The starting design was a nanobody (VHH) that sat with its second and third binding loops, CDR2 and CDR3, against a CENP-V/GFA domain-containing protein from Pseudomonadota.

Target sequence: MTEYLRGSCLCGGVEYQADKGTVHSASHCYCTMCQKQHGAASGTYANVASAGFSFVKGAGLVTEFHSSDHGRRGFCKVCGSTLTWRSTQSPDRIAITLGTMEPEYDGPVQRELHTDTKPRWLPTA

Starting nanobody: EVQLVESGGGVVQPGRSLRLSCAASGFTDKGYIDHWVRQAPGKGLEWIGWINVFGYTYYNPSLKSLVTISRDDSTNTLYLQMNSLRAEDTAIYYCARDDLRSIYYELDYWGKGTLVTVSS

Folding the sequences together gives this model.
Amino acid sequence: MTEYLRGSCLCGGVEYQADKGTVHSASHCYCTMCQKQHGAASGTYANVASAGFSFVKGAGLVTEFHSSDHGRRGFCKVCGSTLTWRSTQSPDRIAITLGTMEPEYDGPVQRELHTDTKPRWLPTA
Amino acid sequence: EVQLVESGGGVVQPGRSLRLSCAASGFTDKGYIDHWVRQAPGKGLEWIGWINVFGYTYYNPSLKSLVTISRDDSTNTLYLQMNSLRAEDTAIYYCARDDLRSIYYELDYWGKGTLVTVSS
């Protein structure tokens, strides 16, 4: 039986699902692109298989920003919610934002990426 | 010291079923992804599937109907159930544990393997 992670953008116009069995890991990314895209200290994502991911409502509202040669950042063009990150070099995987999940992500967040650019205004652990 | 030990291999007749076990010891973290991988004689490694941090499984599509992976967290034991075994399923079967703290998707811990021979 397939169980799904589910989520939506702020305005509710975009909804997605992802096969929970394809989750590899979840991570906080502190790179400056994530900081700028999210207006926050990090972007937090779960890594899932592309084949198990779909937009189930409002796929036409999703715009991808080409943030680098290989990086593609999906967001709702109506409300701006960041929904996905993917690399064209790894087309079989896609990352989805934890903050857009409903119900909330119930797994661990194991990884921290690009901690060399972690903002100084965050407390150290 | 961390250790993965497979068991349950042996000689089995075609058409029969076999359940392999992998006992994990010395690991202090919880929420690992555990994999089964096999290597047939003279062949490369073939990934069978995983059981993820939620307990859900994901399989190599070519093997999906033939295998079932499960894990008992209370005993730290990973299982591979194989059904309707064929001569081509003869291989060394390995369990492996994914180090989720790495930024790379690597199988950092491997068992020594258990041999399954499917033969009349």
């Amino acid at each position: 039986m397939t169980e799904y992670l589910r989520g939506s953008c702020l305005c509710g116009g975009v909804e997605y699902q992802a096969d929970k069995g394809t989750v590899h890991s979840a991570s906080h990314c502190y790179c400056t692109m994530c900081q700028k895209q999210h207006g926050a200290a990090s972007g937090t994502y779960a890594n899932v298989a592309s084949a198990g991911f779909s937009f189930v409502k409002g796929a036409g509202l999703v715009t991808e920003f080409h943030s680098s040669d290989h990086g593609r950042r999906g967001f709702c063009k109506v409300c701006g919610s960041t929904l996905t990150w993917r690399s064209t070099q790894s087309p079989d995987r896609i990352a989805i934002t934890l903050g857009t999940m409903e119900p909330e992500y119930d797994g661990p967040v194991q990884r921290e990426l690009h901690t060399d650019t972690k903002p100084r205004w965050l407390p150290t652990a | 010291e961390v250790q993965l030990v497979e068991s349950g291999g042996g000689v089995v007749q075609p058409g029969r079923s076999l359940r392999l076990s992998c006992a994990a010891s010395g690991f202090t973290d919880k929420g690992y992804i555990d994999h089964w991988v096999r290597q047939a004689p003279g062949k490369g490694l073939e990934w069978i599937g995983w059981i993820n941090v939620f307990g859900y499984t994901y399989y190599n599509p070519s093997l999906k109907s033939l295998v079932t992976i499960s894990r008992d967290d209370s005993t730290n034991t990973l299982y591979l159930q194989m059904n309707s075994l064929r001569a081509e399923d003869t291989a060394i079967y390995y369990c492996a544990r994914d180090d989720l703290r790495s930024i790379y998707y690597e199988l950092d811990y491997w068992g020594k393997g258990t041999l399954v021979t499917v033969s009349s």

All structures were computer models, and all effects on binding were predicted from them rather than measured. Residues are numbered sequentially along each chain, without an antibody numbering scheme.

In CDR2, W50 and N52 hydrogen-bonded to the target's backbone around G21, while F54 lay against target K20, V23 and the loop from Y105 to G107. Binder V53, Y56 and Y58 extended this patch to target P108, E3 and T22. Nearby, target H24 formed a hydrogen bond with binder D98 and touched binder I33, W50 and Y105. CDR3 also reached target Q110 and R111.

The first candidate combined Y56D and D98H, and predicted binding went down. Binder Y56 had hydrogen-bonded to target E3 and rested against E3, K20 and G21, while D98 had bonded to target H24. The variant could not be placed reliably, so its contacts were unknown. An aspartate near E3 might have been repelled, and a histidine might have fitted poorly beside H24, but the effects could not be separated. The starting sequence remained the working design, the one on which further substitutions were made.

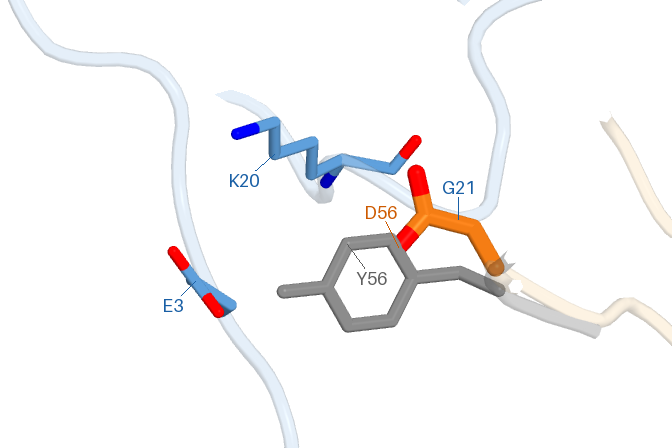
Y56D is shown near target E3, K20 and G21, with the old side chain in gray, the new one in orange and the target's residues in blue. Only one of the repeated predictions is pictured each time, with dashes for its possible hydrogen bonds; the text follows the consensus of the predictions, so the two can differ.

In the model, Y104W appeared to leave the nanobody far better at binding the target. The tyrosine in this CDR3 position had only grazed target R111, whereas the tryptophan lay against target H24, N47, V48 and R93. Binder L100 also gained a contact with H24, although W50 lost one with target V23. The larger double ring probably covered surface that the tyrosine had left exposed. Y104W was carried into the working design.

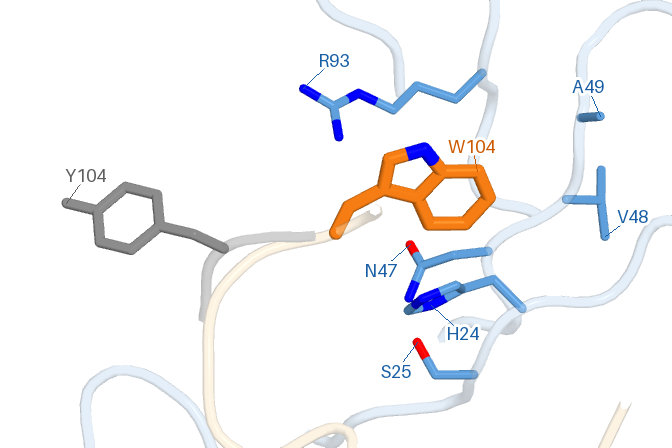
Y104W is shown with target H24, S25, N47, V48, A49 and R93.

The binder was next modified through I33V and W104S, and its predicted affinity fell. In CDR1, valine kept the contact that isoleucine had made with target H24. Serine at 104, however, held none of the tryptophan's contacts, which made it the likelier cause, although a cost from shortening I33 could not be excluded. Neither substitution was kept.

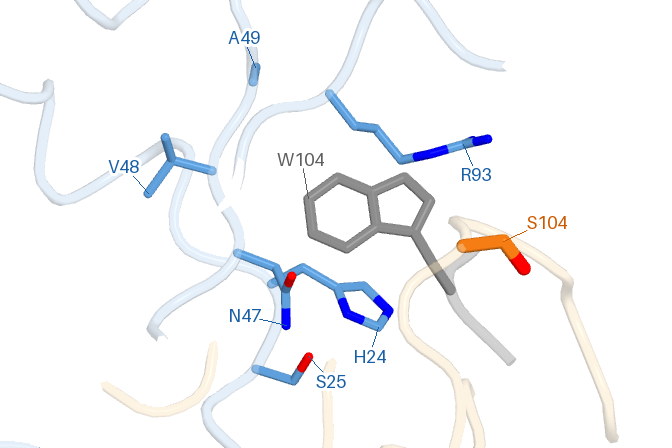
W104S is shown beside target H24, N47, V48 and R93.

For the variant with F54D and W104Y, the computed affinity declined sharply, and no dependable binding arrangement emerged. Restoring tyrosine removed the source of the earlier gain. Yet the starting design had found a place on the target with that same tyrosine, so the uncertain placement pointed to F54D. A short, charged side chain was presumably a poor replacement for a ring lying against target V23 and Y105. The working design was unchanged.

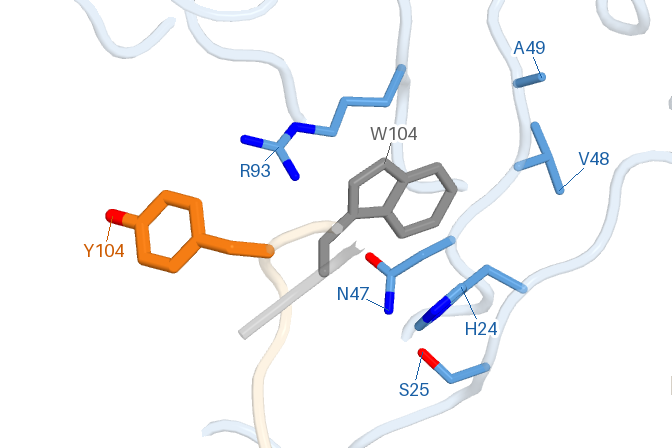
W104Y is overlaid on the earlier complex near target H24, N47, V48 and R93.

With F54P and Y105P, the binder was expected to bind much less tightly. The pair removed both the CDR2 ring beside target V23 and the CDR3 ring that now leaned on target R93. Proline also restricts the backbone and could have distorted either loop, but the modelled complex was too uncertain to show this. The candidate was set aside.

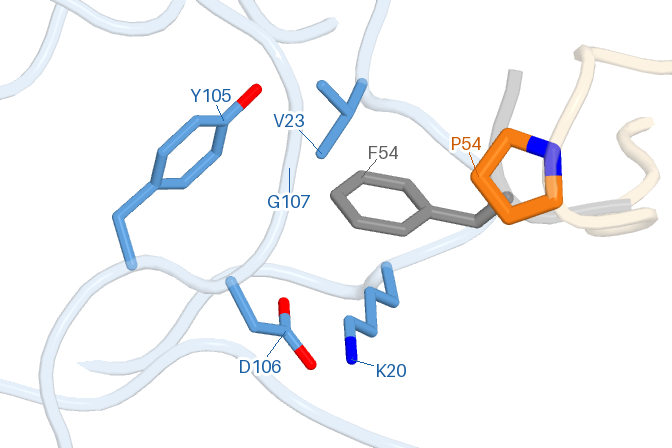
F54P is shown with target K20, V23, Y105, D106 and G107.

When L100S and W104Y were made together, predicted binding went down. Binder L100 had touched target H24, S25 and Q110 and made a backbone hydrogen bond to R111; serine offered only a hydrogen bond to Q110. Y104 made no lasting contact, and new packing by binder R101 on target Q110 and binder Y105 on target H24 evidently did not compensate. Losing the tryptophan could have explained the whole decline, so this rejected candidate did not establish a need for leucine.

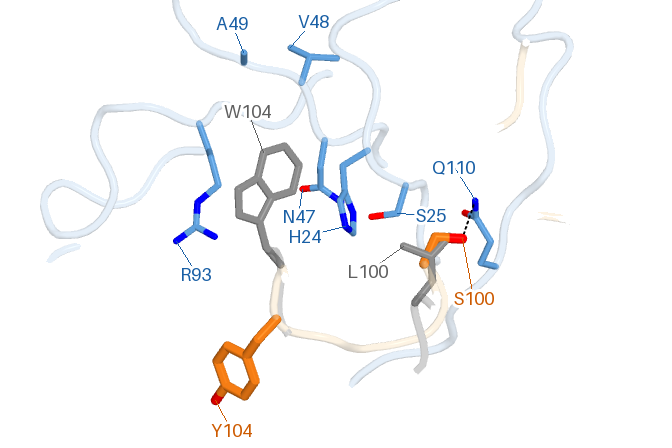
L100S and W104Y are shown among target H24, S25, N47, V48, R93 and Q110.

F54G with Y105F appeared, in the model, to leave the nanobody far worse at binding, and the pair was dropped. Glycine removed the entire side chain at 54 and added flexibility, whereas phenylalanine at binder position 105 removed only a hydroxyl from the ring beside target R93. The first change seemed the more disruptive, but without a trustworthy structure or separate variants, that remained an inference.

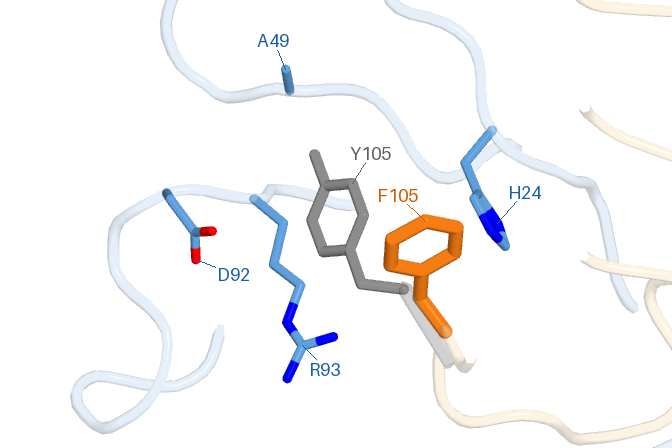
Binder Y105F is shown near target H24, A49, D92 and R93.

Through D98Q alone, the binder exchanged an acid for a longer, neutral amide, and its predicted affinity fell. Glutamine still hydrogen-bonded to target H24, but binder W104 lost its contacts with target H24, N47 and V48. The substitution thus seemed to preserve its own interaction while unsettling another part of CDR3. The working design kept D98.

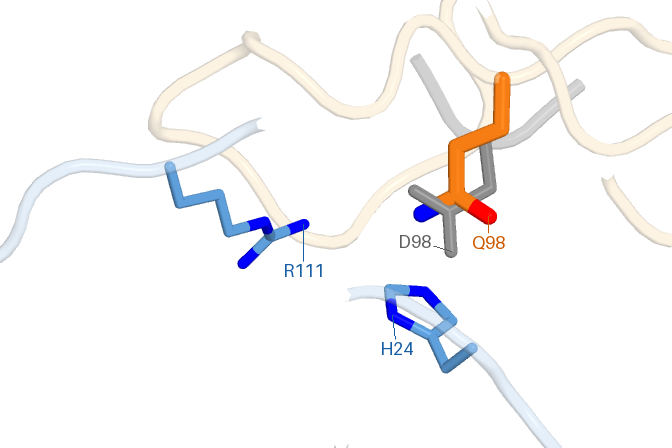
D98Q is shown beside target H24 and R111.

For the Y105K variant of the binder, the computed affinity declined steeply. The tyrosine had rested against target R93, but lysine found no stable partner, and neighboring W104 lost touch with target N47 and V48. An aromatic ring can lie favorably against arginine, whereas lysine brings a like charge; the ring may also have helped to position the tryptophan. The tyrosine was retained.

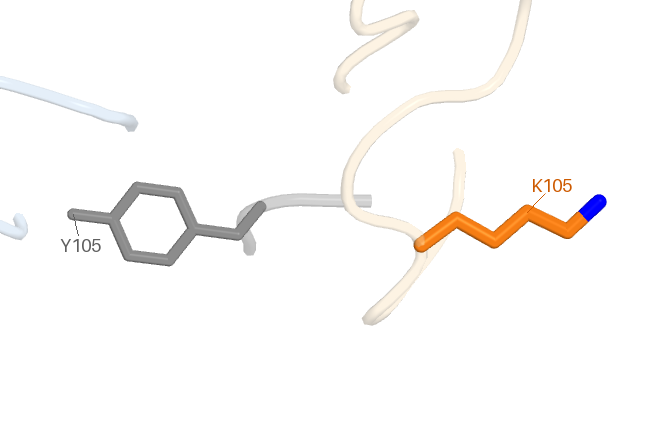
Binder Y105K is shown with no target residue close enough to be drawn.

With D98E and W104S, the binder was expected to bind more tightly. Glutamate kept the hydrogen bond to target H24 and also packed against that residue, while serine again gave up the tryptophan's contacts. Because W104S had earlier accompanied a decline, a plausible reading was that glutamate more than offset it, though D98E was not tested alone. Glutamate has roughly the reach of glutamine and the charge of aspartate, and both may have been needed. The two substitutions entered the working design together.

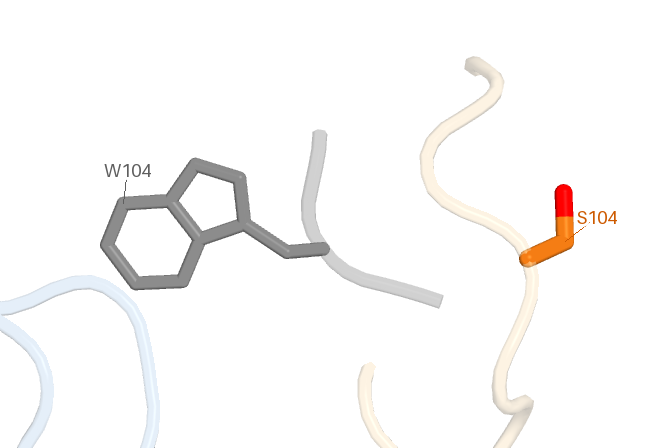
W104S is shown with no target residue within drawing distance.

Predicted binding went down a long way with F54S and L100A, and the variant had no well-defined position on the target. Serine removed the ring beside target V23 and Y105, while alanine shortened a side chain that had touched target H24 and Q110. Either loss of nonpolar surface could have contributed, and neither substitution was adopted.

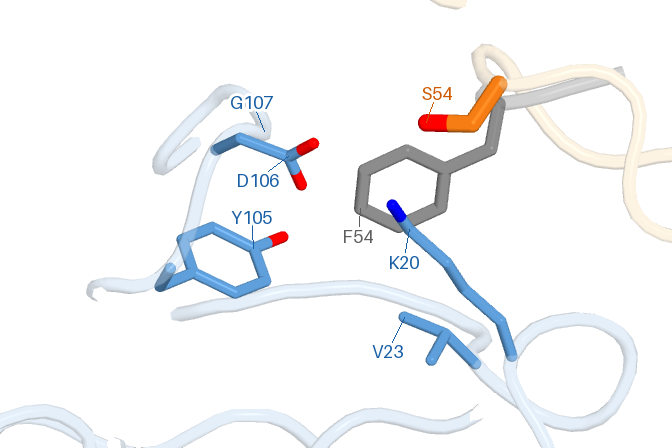
F54S is shown near target K20, V23, Y105, D106 and G107.

In the model, F54Q by itself left the nanobody far worse at binding. This candidate isolated position 54. Phenylalanine had spanned target K20, V23 and the loop from Y105 to G107, and with glutamine the complex could no longer be modelled with confidence. A flexible, polar amide apparently could not stand in for a broad, nonpolar face, and F54 stayed.

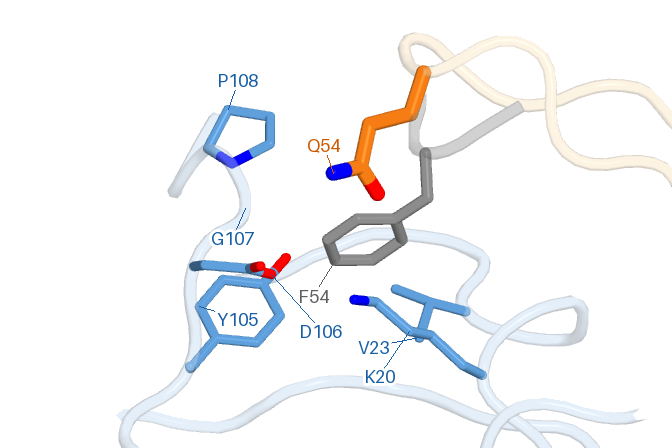
F54Q is shown with target K20, V23 and Y105 through P108.

CDR2 was then modified through N52V and Y58L, and the predicted affinity fell markedly. Binder N52 had hydrogen-bonded to the backbone of target K20, G21 and V23, which a valine side chain cannot do. Y58 had covered target T22 and A49, and leucine offered a smaller, differently shaped surface. The hydrogen bonds seemed the greater loss, but the paired change and an unreliable structure left that open. Both original residues were kept.

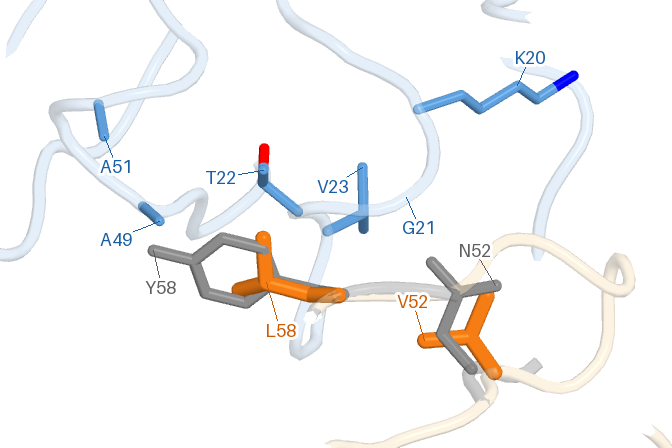
N52V and Y58L are shown with target K20 through V23, A49 and A51.

For the variant carrying F54R and I103D, the computed affinity declined greatly, with no convincing placement on the target. Binder I103 had only brushed target R111, so the larger loss of packing was probably at 54. Arginine near target D106 and aspartate near target R111 might have looked complementary on paper, but nothing indicated that either charge pair formed. The working design stood.

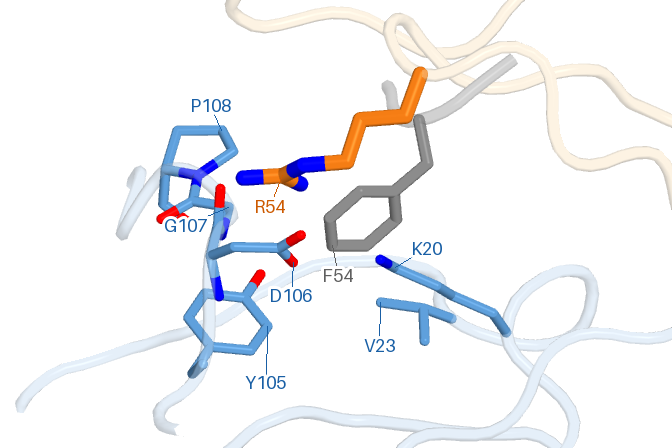
F54R is overlaid on the earlier complex beside target K20, V23 and Y105 through P108.

With F54I, the binder was expected to bind far less tightly, and its position on the target was again uncertain. Isoleucine is hydrophobic, so this single substitution suggested that nonpolar character was insufficient. Its shorter, branched shape probably could not stretch from target K20 and V23 to the adjacent loop as the flat ring had. Phenylalanine was retained.

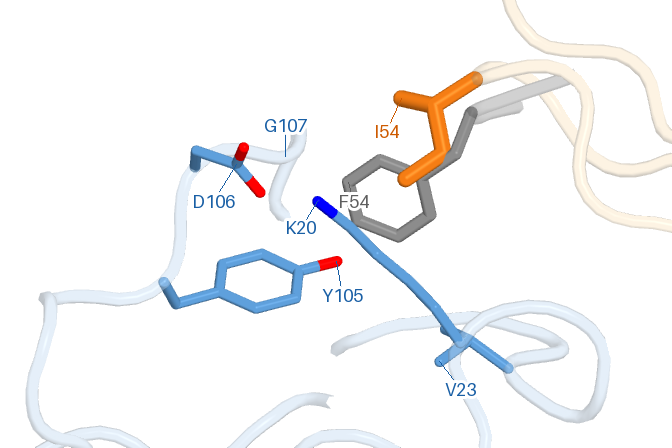
F54I is shown beside target K20, V23, Y105, D106 and G107.

When F54R was paired with Y105F, predicted binding went down sharply, and no reliable complex was obtained. Binder Y105 had only marginal contact with target R93 and R111 in this background, whereas F54 was closely packed. The other results at 54 made arginine the likelier cause, leaving the value of the tyrosine hydroxyl unresolved. Neither change was carried forward.

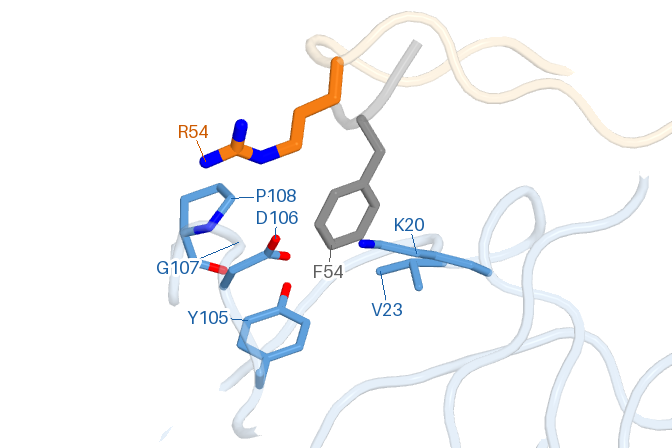
F54R is shown with target K20, V23 and Y105 through P108.

In the model, Y56F with S104W appeared to leave the nanobody better at binding, and both were kept. Phenylalanine gave up the hydrogen bond to target E3 but still lay against E3 and K20. Where serine had made no persistent contact, tryptophan now covered the target strand from H24 to S27 and reached R111, a different footprint from its earlier one. Binder Y105 also settled against target R93. The added packing was the likely source of the gain, consistent with Y104W, although the contribution of Y56F was not isolated.

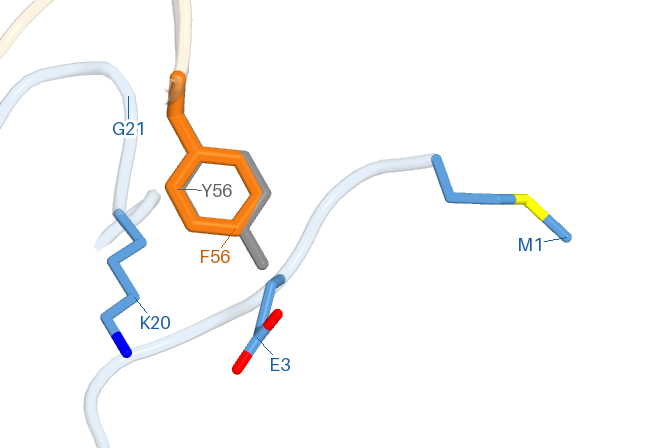
Y56F is shown near target M1, E3, K20 and G21.

This candidate was the best of the series. It differed from the start by Y56F, D98E and Y104W, had a confidently modelled interface, and was predicted to bind far better than the starting design.

Final nanobody: EVQLVESGGGVVQPGRSLRLSCAASGFTDKGYIDHWVRQAPGKGLEWIGWINVFGFTYYNPSLKSLVTISRDDSTNTLYLQMNSLRAEDTAIYYCAREDLRSIWYELDYWGKGTLVTVSS

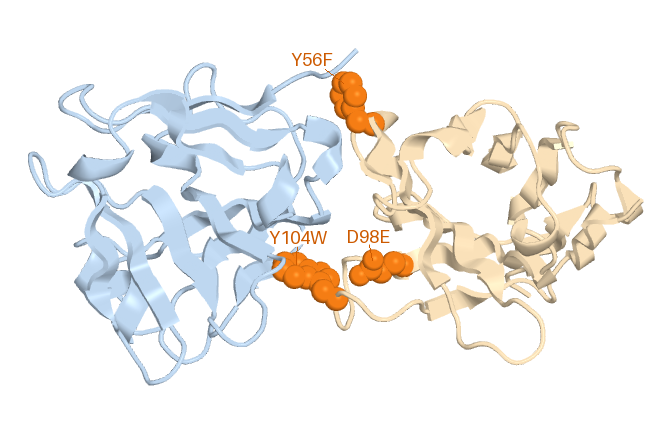
The whole final complex is shown with the target in pale blue, the binder in pale orange and the side chains that differ from the start as orange spheres.

Taken together, the predictions favored a binder that held two neighboring patches. At the patch formed by target K20 to V23 and Y105 to G107, they favored phenylalanine at binder position 54, supported by hydrogen bonds from W50 and N52 to the target's backbone. Aromatic rings at 56 and 58 accompanied the best designs, though neither position was tested alone, and the hydroxyl at 56 appeared dispensable. Around target H24, they favored tryptophan at binder position 104, an acid at 98, probably glutamate, and tyrosine at binder position 105 against target R93. They argued against small, polar, charged or branched replacements for F54, glutamine at 98, lysine at 105 and, less certainly, a side chain at 52 that could not form hydrogen bonds.